# Substitutions in a helical minibinder designed against NrdR

The target is the transcriptional repressor NrdR from Actinobacillus pleuropneumoniae serotype 3. The site lies mainly on its C-terminal helices and the loop between them, a largely hydrophobic surface with charged residues at the rim.

Target sequence: MRCPFCAAEETKVVDSRLAADGYQIRRRRECTSCKERFTTFESAELVVPYVIKNNGNRVPSDANKLRVSLSRALEKRPVSADDLEKAISKIIIQLQSTGEREVPSKLVGSLAMDALKQLDKVAYIRFASVYLSFDDIEEFTKEIEKLRE

Starting binder sequence: SPYERYRDAVVRFVRTALSEDPRLPEALARFDEYDAEMEAAVERRAAEEGDPSSENKARIFEKLLIYYAAQL

Backbone model:
Amino acid sequence: MRCPFCAAEETKVVDSRLAADGYQIRRRRECTSCKERFTTFESAELVVPYVIKNNGNRVPSDANKLRVSLSRALEKRPVSADDLEKAISKIIIQLQSTGEREVPSKLVGSLAMDALKQLDKVAYIRFASVYLSFDDIEEFTKEIEKLRE
Amino acid sequence: SPYERYRDAVVRFVRTALSEDPRLPEALARFDEYDAEMEAAVERRAAEEGDPSSENKARIFEKLLIYYAAQL
Repeated sequence: MRCPFCAAEETKVVDSRLAADGYQIRRRRECTSCKERFTTFESAELVVPYVIKNNGNRVPSDANKLRVSLSRALEKRPVSADDLEKAISKIIIQLQSTGEREVPSKLVGSLAMDALKQLDKVAYIRFASVYLSFDDIEEFTKEIEKLRE
Repeated sequence: SPYERYRDAVVRFVRTALSEDPRLPEALARFDEYDAEMEAAVERRAAEEGDPSSENKARIFEKLLIYYAAQL
């Protein structure tokens, strides 16, 4: 880690301790060049990743886009707004738990499919039907076998 | 045929998903009617287009399934 005082490239840890009820690691560091000491904190980074589209474009994860897509599949289905919002929140948390700054759009689609499977079987079928491919029959057959659980 | 295997797998997927919910017996019954309608329509449209290939039949089937799934 670079020294904040003289910009030397090497500093060494001279002490490490838990802080903030164990949510952070507090470290004392010493620059090997100028001998100045400073404190750093290490904590979890919880970010909502960007989505990499099939064309290579990256867009921010967007709860409103998820809401539109899921709402379309749930048209005229008996699913409450509260249950829809809980499903959206769960997808966002799952994306955060990857620890990645970028995720493929296929992952977002897969998480949406899992959410719809739990919410409403007709909506699940509607969503899946848009993504069926004759060229991928073996992958589709694997998804069918999972339905028996 | 490759198309027939594909159609049968997709039909099984839909029937399985609908049958897991005991509140959906009417949707399952409607799908049985739609399945028969789709099978006939795929054969008719492929003949009209002069293209009986599995690839073309699958494409016709996929479009019909999107339409009928919206009707469930």

All structures, contacts and outcomes below are predictions from a structural model, and none has been verified by measurement.

The 72-residue binder meets the target mainly through helices 1 and 3. Residues numbered up to 72 here are the binder's, and all higher numbers are the target's. Each design is made from the best design so far and compared with it.

## 1. F13L + L24M

Binder Phe13, in helix 1, sits among target Tyr124, Ile125, Ala128, Phe140, Ile144 and Leu147, while Leu24, in the following loop, touches Val122. The pair ranks far worse and is dropped. The model cannot place the binder reliably. Leucine may fill the hydrophobic pocket less well than phenylalanine, but neither substitution is isolated.

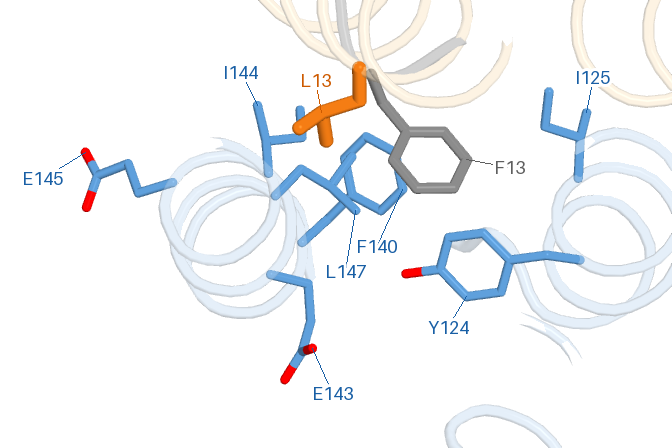
F13L is laid onto the earlier pose near target Tyr124, Phe140 and Ile144, with the old side chain gray, the new one orange and target residues blue. Throughout, dashed lines are the polar contacts of just the one model drawn; only those that persist from model to model count as bonds in the text.

## 2. E62D

Glu62, in helix 3, hydrogen-bonds to the backbone of target Phe134. Shortening it leaves predicted binding about the same, so the starting design stays. Asp62 only grazes Leu132, Ser133 and Phe134, and Thr16 loses contact with Leu147. The hydrogen bond appears dispensable in this setting.

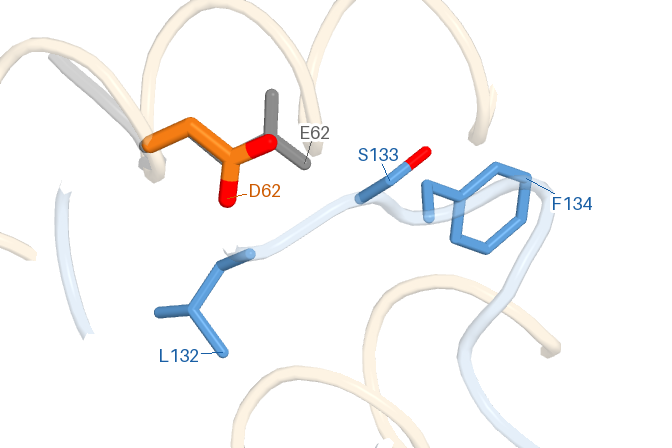
E62D is shown beside target Leu132, Ser133 and Phe134.

## 3. F13L + A58L + A70W

Phe13 fills the hydrophobic pocket; in helix 3, Ala58 touches target Phe134 and the backbone of Ala70 hydrogen-bonds to Arg126. The design ranks level with the start and is not kept. Neither new leucine holds a steady contact, whereas Trp70 lies against Arg126 and Val130. Its large ring may offset packing lost elsewhere, though the three effects cannot be separated.

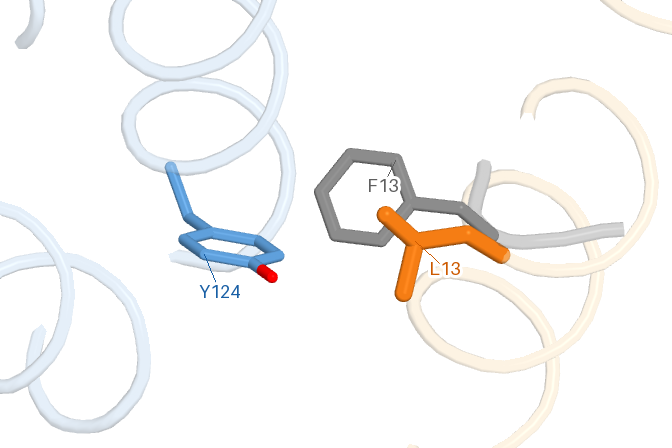
F13L is shown near target Tyr124, with the old binder laid onto the new pose.

## 4. A9P + A58G

Ala9, in helix 1, rests on target Phe140, and Ala58 on Phe134. By the model, this design is far less likely to bind, and it is discarded. No dependable binding arrangement emerges. Proline removes a helical backbone hydrogen bond and glycine adds flexibility, so either could destabilize a contact helix.

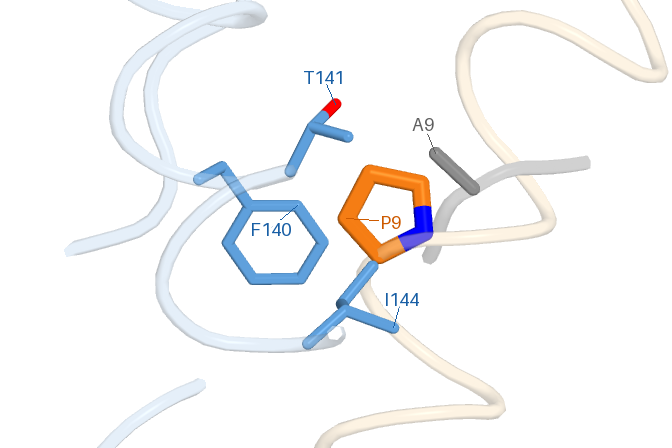
A9P is overlaid on the earlier pose beside target Phe140, Thr141 and Ile144.

## 5. Y3N + A70P

Tyr3, early in helix 1, only brushes target Phe134, and Ala70 makes its backbone hydrogen bond to Arg126. These substitutions are predicted to weaken binding greatly and are not retained. The binder's position becomes uncertain. Proline may distort the end of helix 3, although losing the tyrosine could also matter.

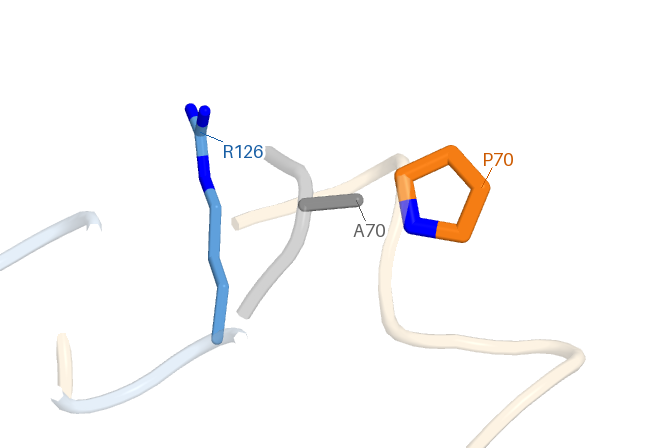
A70P is overlaid on the earlier pose next to target Arg126.

## 6. R5M + E20K

In helix 1, Arg5 lightly touches target Ile137, while Glu20 forms a salt bridge with Lys121 and contacts Leu147. The result ranks worse, leaving the starting design in place. Met5 remains peripheral, and Lys20 touches Leu147 and hydrogen-bonds to its backbone, but the salt bridge is gone. A positive charge near target Lys121 and Arg148 is a plausible cost.

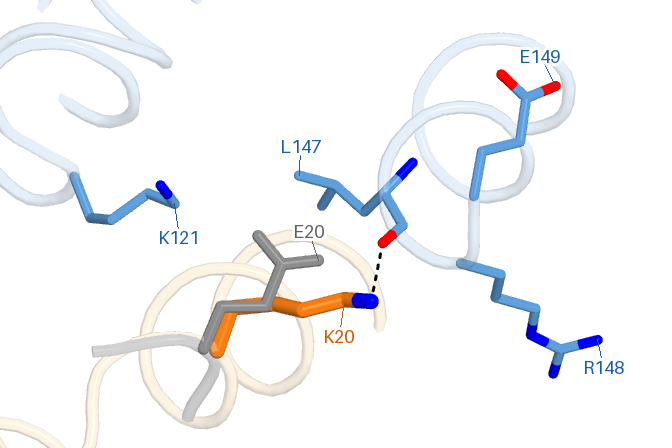
E20K is shown with target Lys121, Leu147, Arg148 and Glu149.

## 7. E20Q + L24Y

Glu20 pairs with target Lys121 and touches Leu147, and Leu24 contacts Val122. Together the substitutions are predicted to strengthen binding, making this the best design so far. Gln20 gives up the salt bridge but hydrogen-bonds to the Leu147 backbone. Tyr24 covers Lys121 and Val122 and hydrogen-bonds to the Lys121 backbone, while Ser54 leaves Phe134. The new contacts may outweigh the losses, but neither substitution can be credited alone.

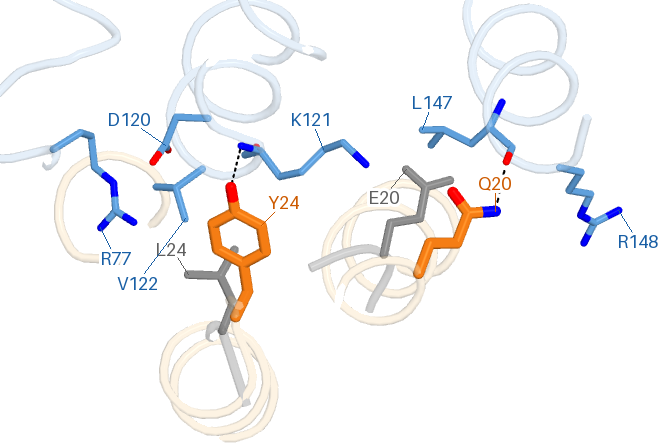
E20Q + L24Y is shown with target Lys121, Val122, Leu147 and their neighbors.

## 8. R12G

Arg12, in helix 1, lies near the like charge of target Arg148. With glycine the ranking is essentially unchanged, and arginine stays. Gly12 has no stable contact, and Gln20 loses its packing against Leu147. Relief of repulsion may be balanced by glycine's poor helix propensity.

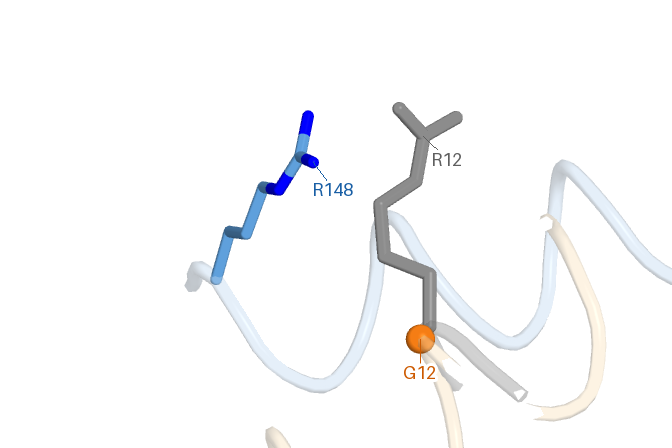
R12G is shown opposite target Arg148.

## 9. F13Q

Phe13 occupies its hydrophobic pocket and now also touches target Glu143. Glutamine makes the design far less likely to bind, by the model, and is rejected. The complex has no reliable geometry. A polar amide probably cannot replace the ring's packing and is costly to bury among nonpolar side chains.

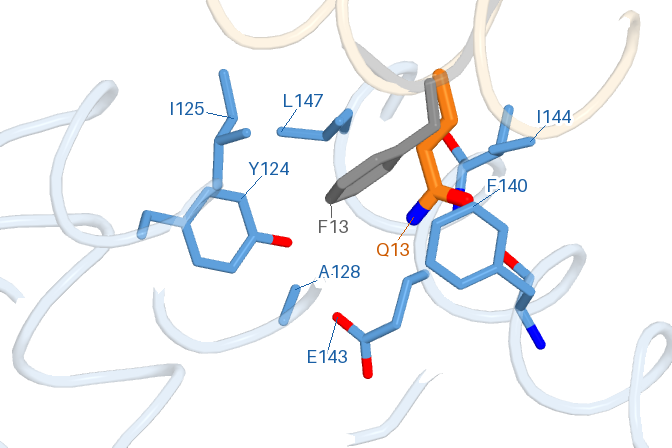
F13Q is laid onto the earlier pose among target residues including Tyr124, Ile125, Phe140 and Ile144.

## 10. E62D

Glu62 still hydrogen-bonds to the backbone of target Phe134, now in a binder carrying Gln20 and Tyr24. Here aspartate ranks better and is carried forward. Asp62 itself only skims Ser133 and Phe134, but Tyr6 gains a hydrogen bond to the Phe134 backbone, Ala9 meets Ile137, and Asp21 forms a salt bridge with Lys121. Since the same substitution is neutral in design 2, the benefit probably reflects a resettling of the interface that depends on the other residues.

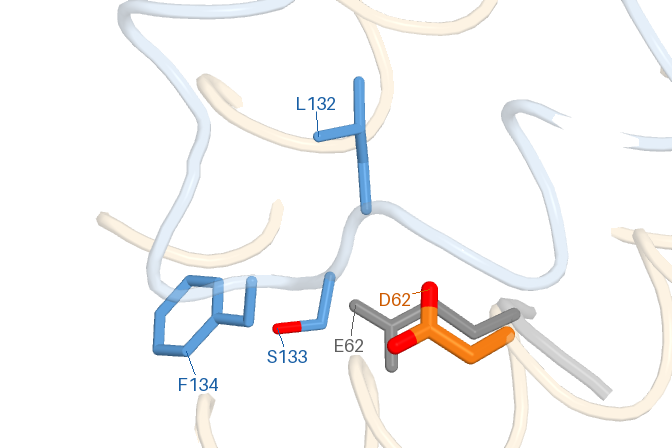
E62D is shown against target Leu132, Ser133 and Phe134.

## 11. P2A + R12K + L65F

Pro2 and Arg12, in helix 1, touch target Phe134 and Ile144 respectively, and Leu65, in helix 3, touches Ser129. The model rates this design more likely to bind, and all three substitutions are kept. Ala2 and Lys12 retain those contacts, with Lys12 close to the positive Arg148. Phe65 reaches Ile125 and Phe140 as well as Ser129, and Leu72 gains contact with Ile125. Broader hydrophobic packing is a likely reason, although L65F is not tested alone.

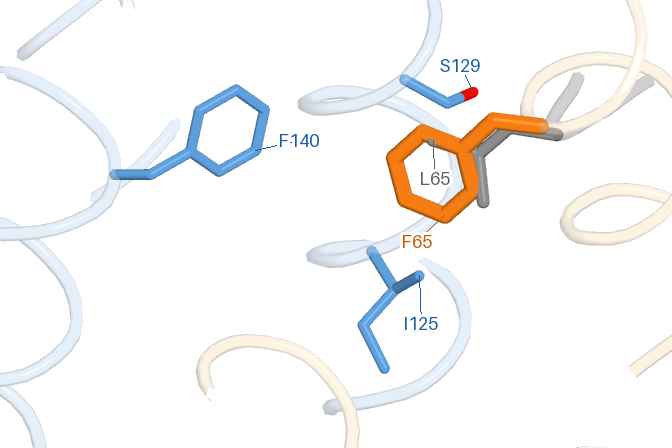
L65F is shown with target Ile125, Ser129 and Phe140.

## 12. K12E + F13W + A27D

Lys12 touches target Ile144 near Arg148, Phe13 fills the pocket, and Ala27, in helix 2, just reaches Val122. The combination is predicted to weaken binding and is set aside. Glu12 and Asp27 form salt bridges with Arg148 and Arg77, and Trp13 hydrogen-bonds to Tyr124 but lacks the contacts with Glu143 and Leu147. The Tyr6 hydrogen bond and Asp21 salt bridge also disappear. The larger ring may shift the binder enough to outweigh the new charge pairs.

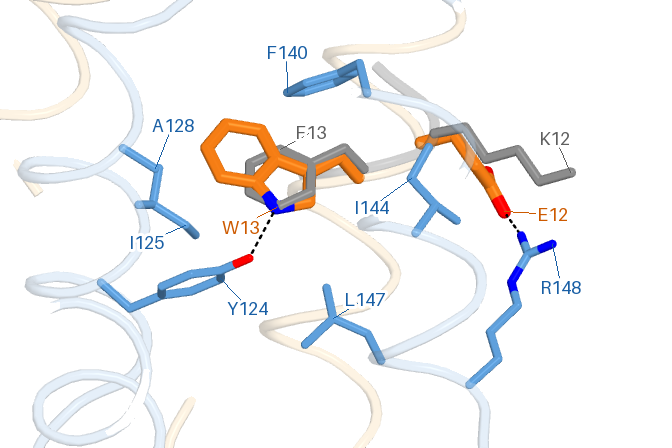
K12E + F13W is shown with target residues including Tyr124, Phe140, Ile144 and Arg148.

## 13. Q20T

Gln20 rests against target Leu147 at the end of helix 1. Threonine makes no clear difference to predicted binding and is not adopted. It scarcely reaches Leu147, which suggests that this rim contact contributes little.

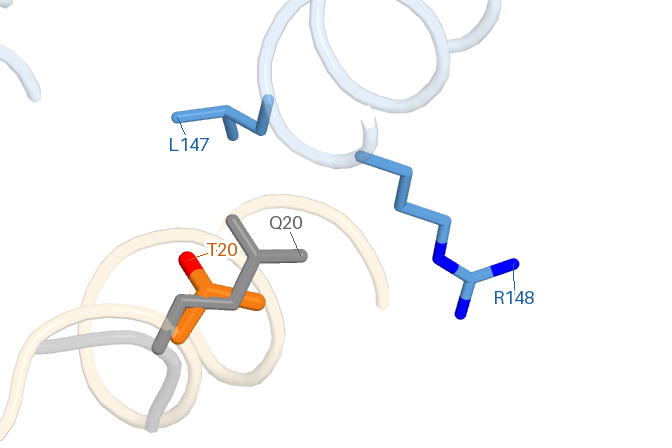
Q20T is shown beside target Leu147 and Arg148.

## 14. Q20L

Leucine replaces the same Gln20 next to target Leu147. The design ranks about the same, so glutamine remains. Leu20 contacts both Leu147 and Arg148, but extra nonpolar packing at this edge apparently brings little benefit.

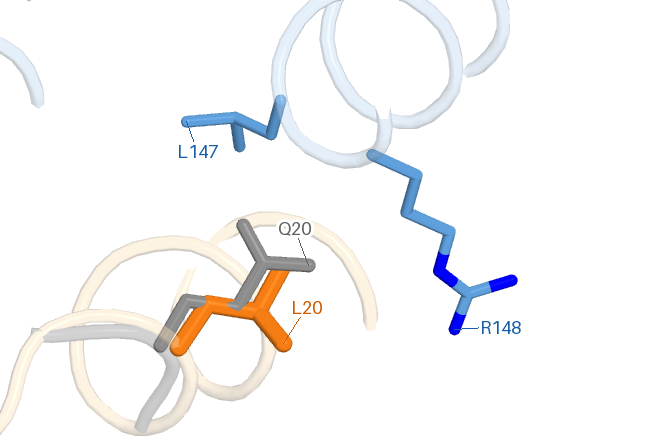
Q20L is shown beside target Leu147 and Arg148.

## 15. Y24S

Tyr24 lies across target Asp120, Lys121 and Val122 and hydrogen-bonds to the Lys121 backbone. By the model, the serine design is about as likely to bind, and tyrosine stays. Ser24 makes only marginal contact, while Asp21 trades its salt bridge for packing and a backbone hydrogen bond with Lys121. This rearrangement may compensate for the missing ring.

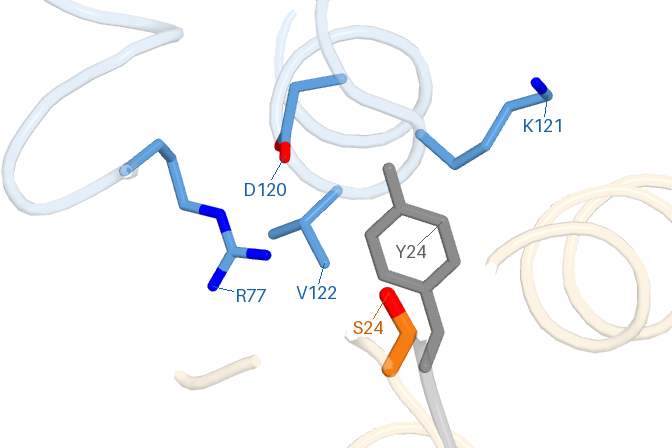
Y24S is shown with target Arg77, Asp120, Lys121 and Val122.

## 16. Y6F + D62A + L72N

Tyr6 touches target Ser133, Phe134, Ile137 and Phe140. In the best design so far, Asp62 also contacts Ser133, both residues hydrogen-bond to the Phe134 backbone, and the terminal Leu72 touches Ile125. The design ranks far worse and is dropped. The model finds no trustworthy placement. Removing both hydrogen-bonding groups may release the target loop, and asparagine is a poor partner for isoleucine, but the contributions are not separated.

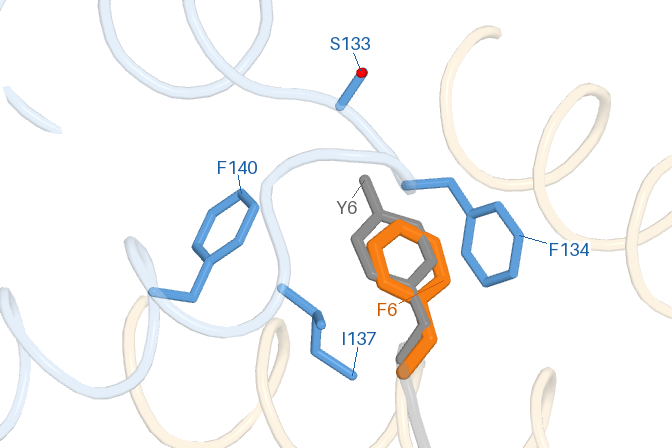
Y6F is overlaid on the earlier pose with target Ser133, Phe134, Ile137 and Phe140.

## 17. D62N + L72F

Asp62 engages target Ser133 and the Phe134 backbone, and Leu72 sits on Ile125. Predicted binding weakens sharply, so neither substitution is kept. Asn62 touches Phe134 without the hydrogen bond, and Phe72 lies on Val122 instead of Ile125. The Tyr6 hydrogen bond and Asp21 salt bridge are lost too, suggesting that one or both substitutions shift the whole binder.

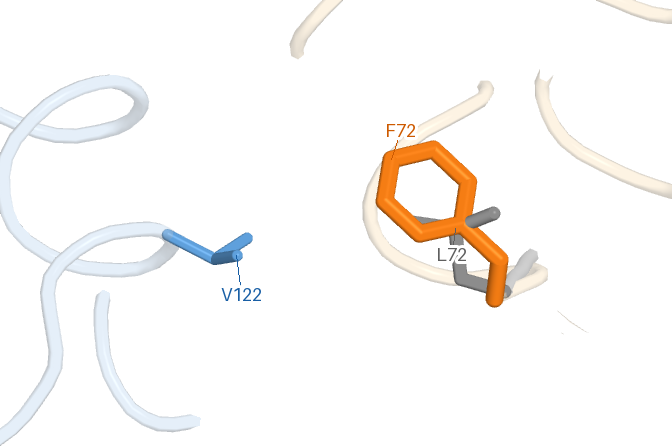
L72F is shown near target Val122, with the old binder laid onto the new pose.

## 18. A2I + A17W

Ala2 touches target Phe134, and Ala17, further along helix 1, fits against Tyr124, Ile125 and Leu147. This pair ranks far worse and is discarded. Ile2 holds no lasting contact. Trp17 adds contacts with Lys117 and Lys121, including a backbone hydrogen bond, but Ala9, Phe13 and Thr16 lose Ile137, Glu143 and Leu147 respectively. The bulky ring may lever helix 1 away from the surface.

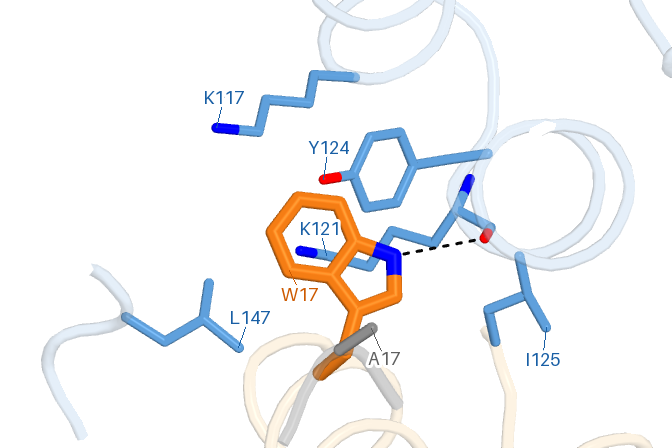
A17W is shown with target Lys117, Lys121, Tyr124, Ile125 and Leu147.

## 19. A69L

Ala69, in helix 3, lies against target Arg126 and hydrogen-bonds to it through its own backbone. Leucine is predicted to weaken binding greatly and is rejected. Leu69 keeps those interactions and adds Ile125, yet Asp62 loses Ser133 and its hydrogen bond to Phe134, and Tyr6 loses Phe140. The extra bulk probably tilts the binder away from the target loop.

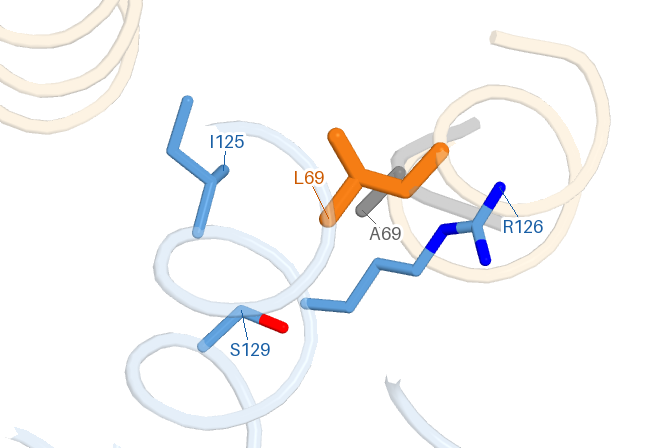
A69L is shown with target Ile125, Arg126 and Ser129.

## The final design and what the target favors

The best design overall is design 11, which carries P2A + R12K + E20Q + L24Y + E62D + L65F. It ranks far better than the start, and its interface is confidently predicted.

Final binder sequence: SAYERYRDAVVKFVRTALSQDPRYPEALARFDEYDAEMEAAVERRAAEEGDPSSENKARIFDKLFIYYAAQL

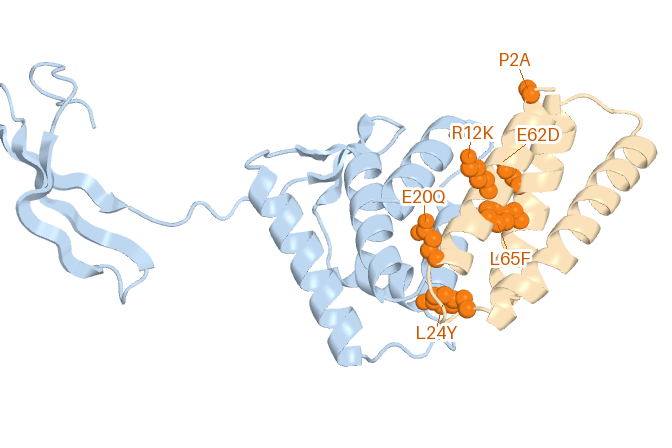
The whole final complex is shown with the target pale blue, the binder pale orange and side chains that differ from the start as orange spheres.

The predictions favor a hydrophobic center, with binder Phe13 in the pocket around target Tyr124, Ile125, Phe140 and Ile144, and probably Phe65 beside it. At the target's Ser133 and Phe134 loop they favor Tyr6 and Asp62, side chains able to hydrogen-bond to backbone, although the advantage of aspartate depends on context. Asp21 paired with Lys121 and Leu72 against Ile125 accompany the best result. The rim is more permissive: position 20 accepts glutamine, threonine or leucine, and position 24 tyrosine or serine.

The predictions argue most directly against glutamine at position 13 and against enlarging Ala69 to leucine. Combined substitutions also caution against bulk at position 17, a positive charge at position 20 and proline within the contact helices. Added local contacts do not appear to help when they cost interactions elsewhere along the interface.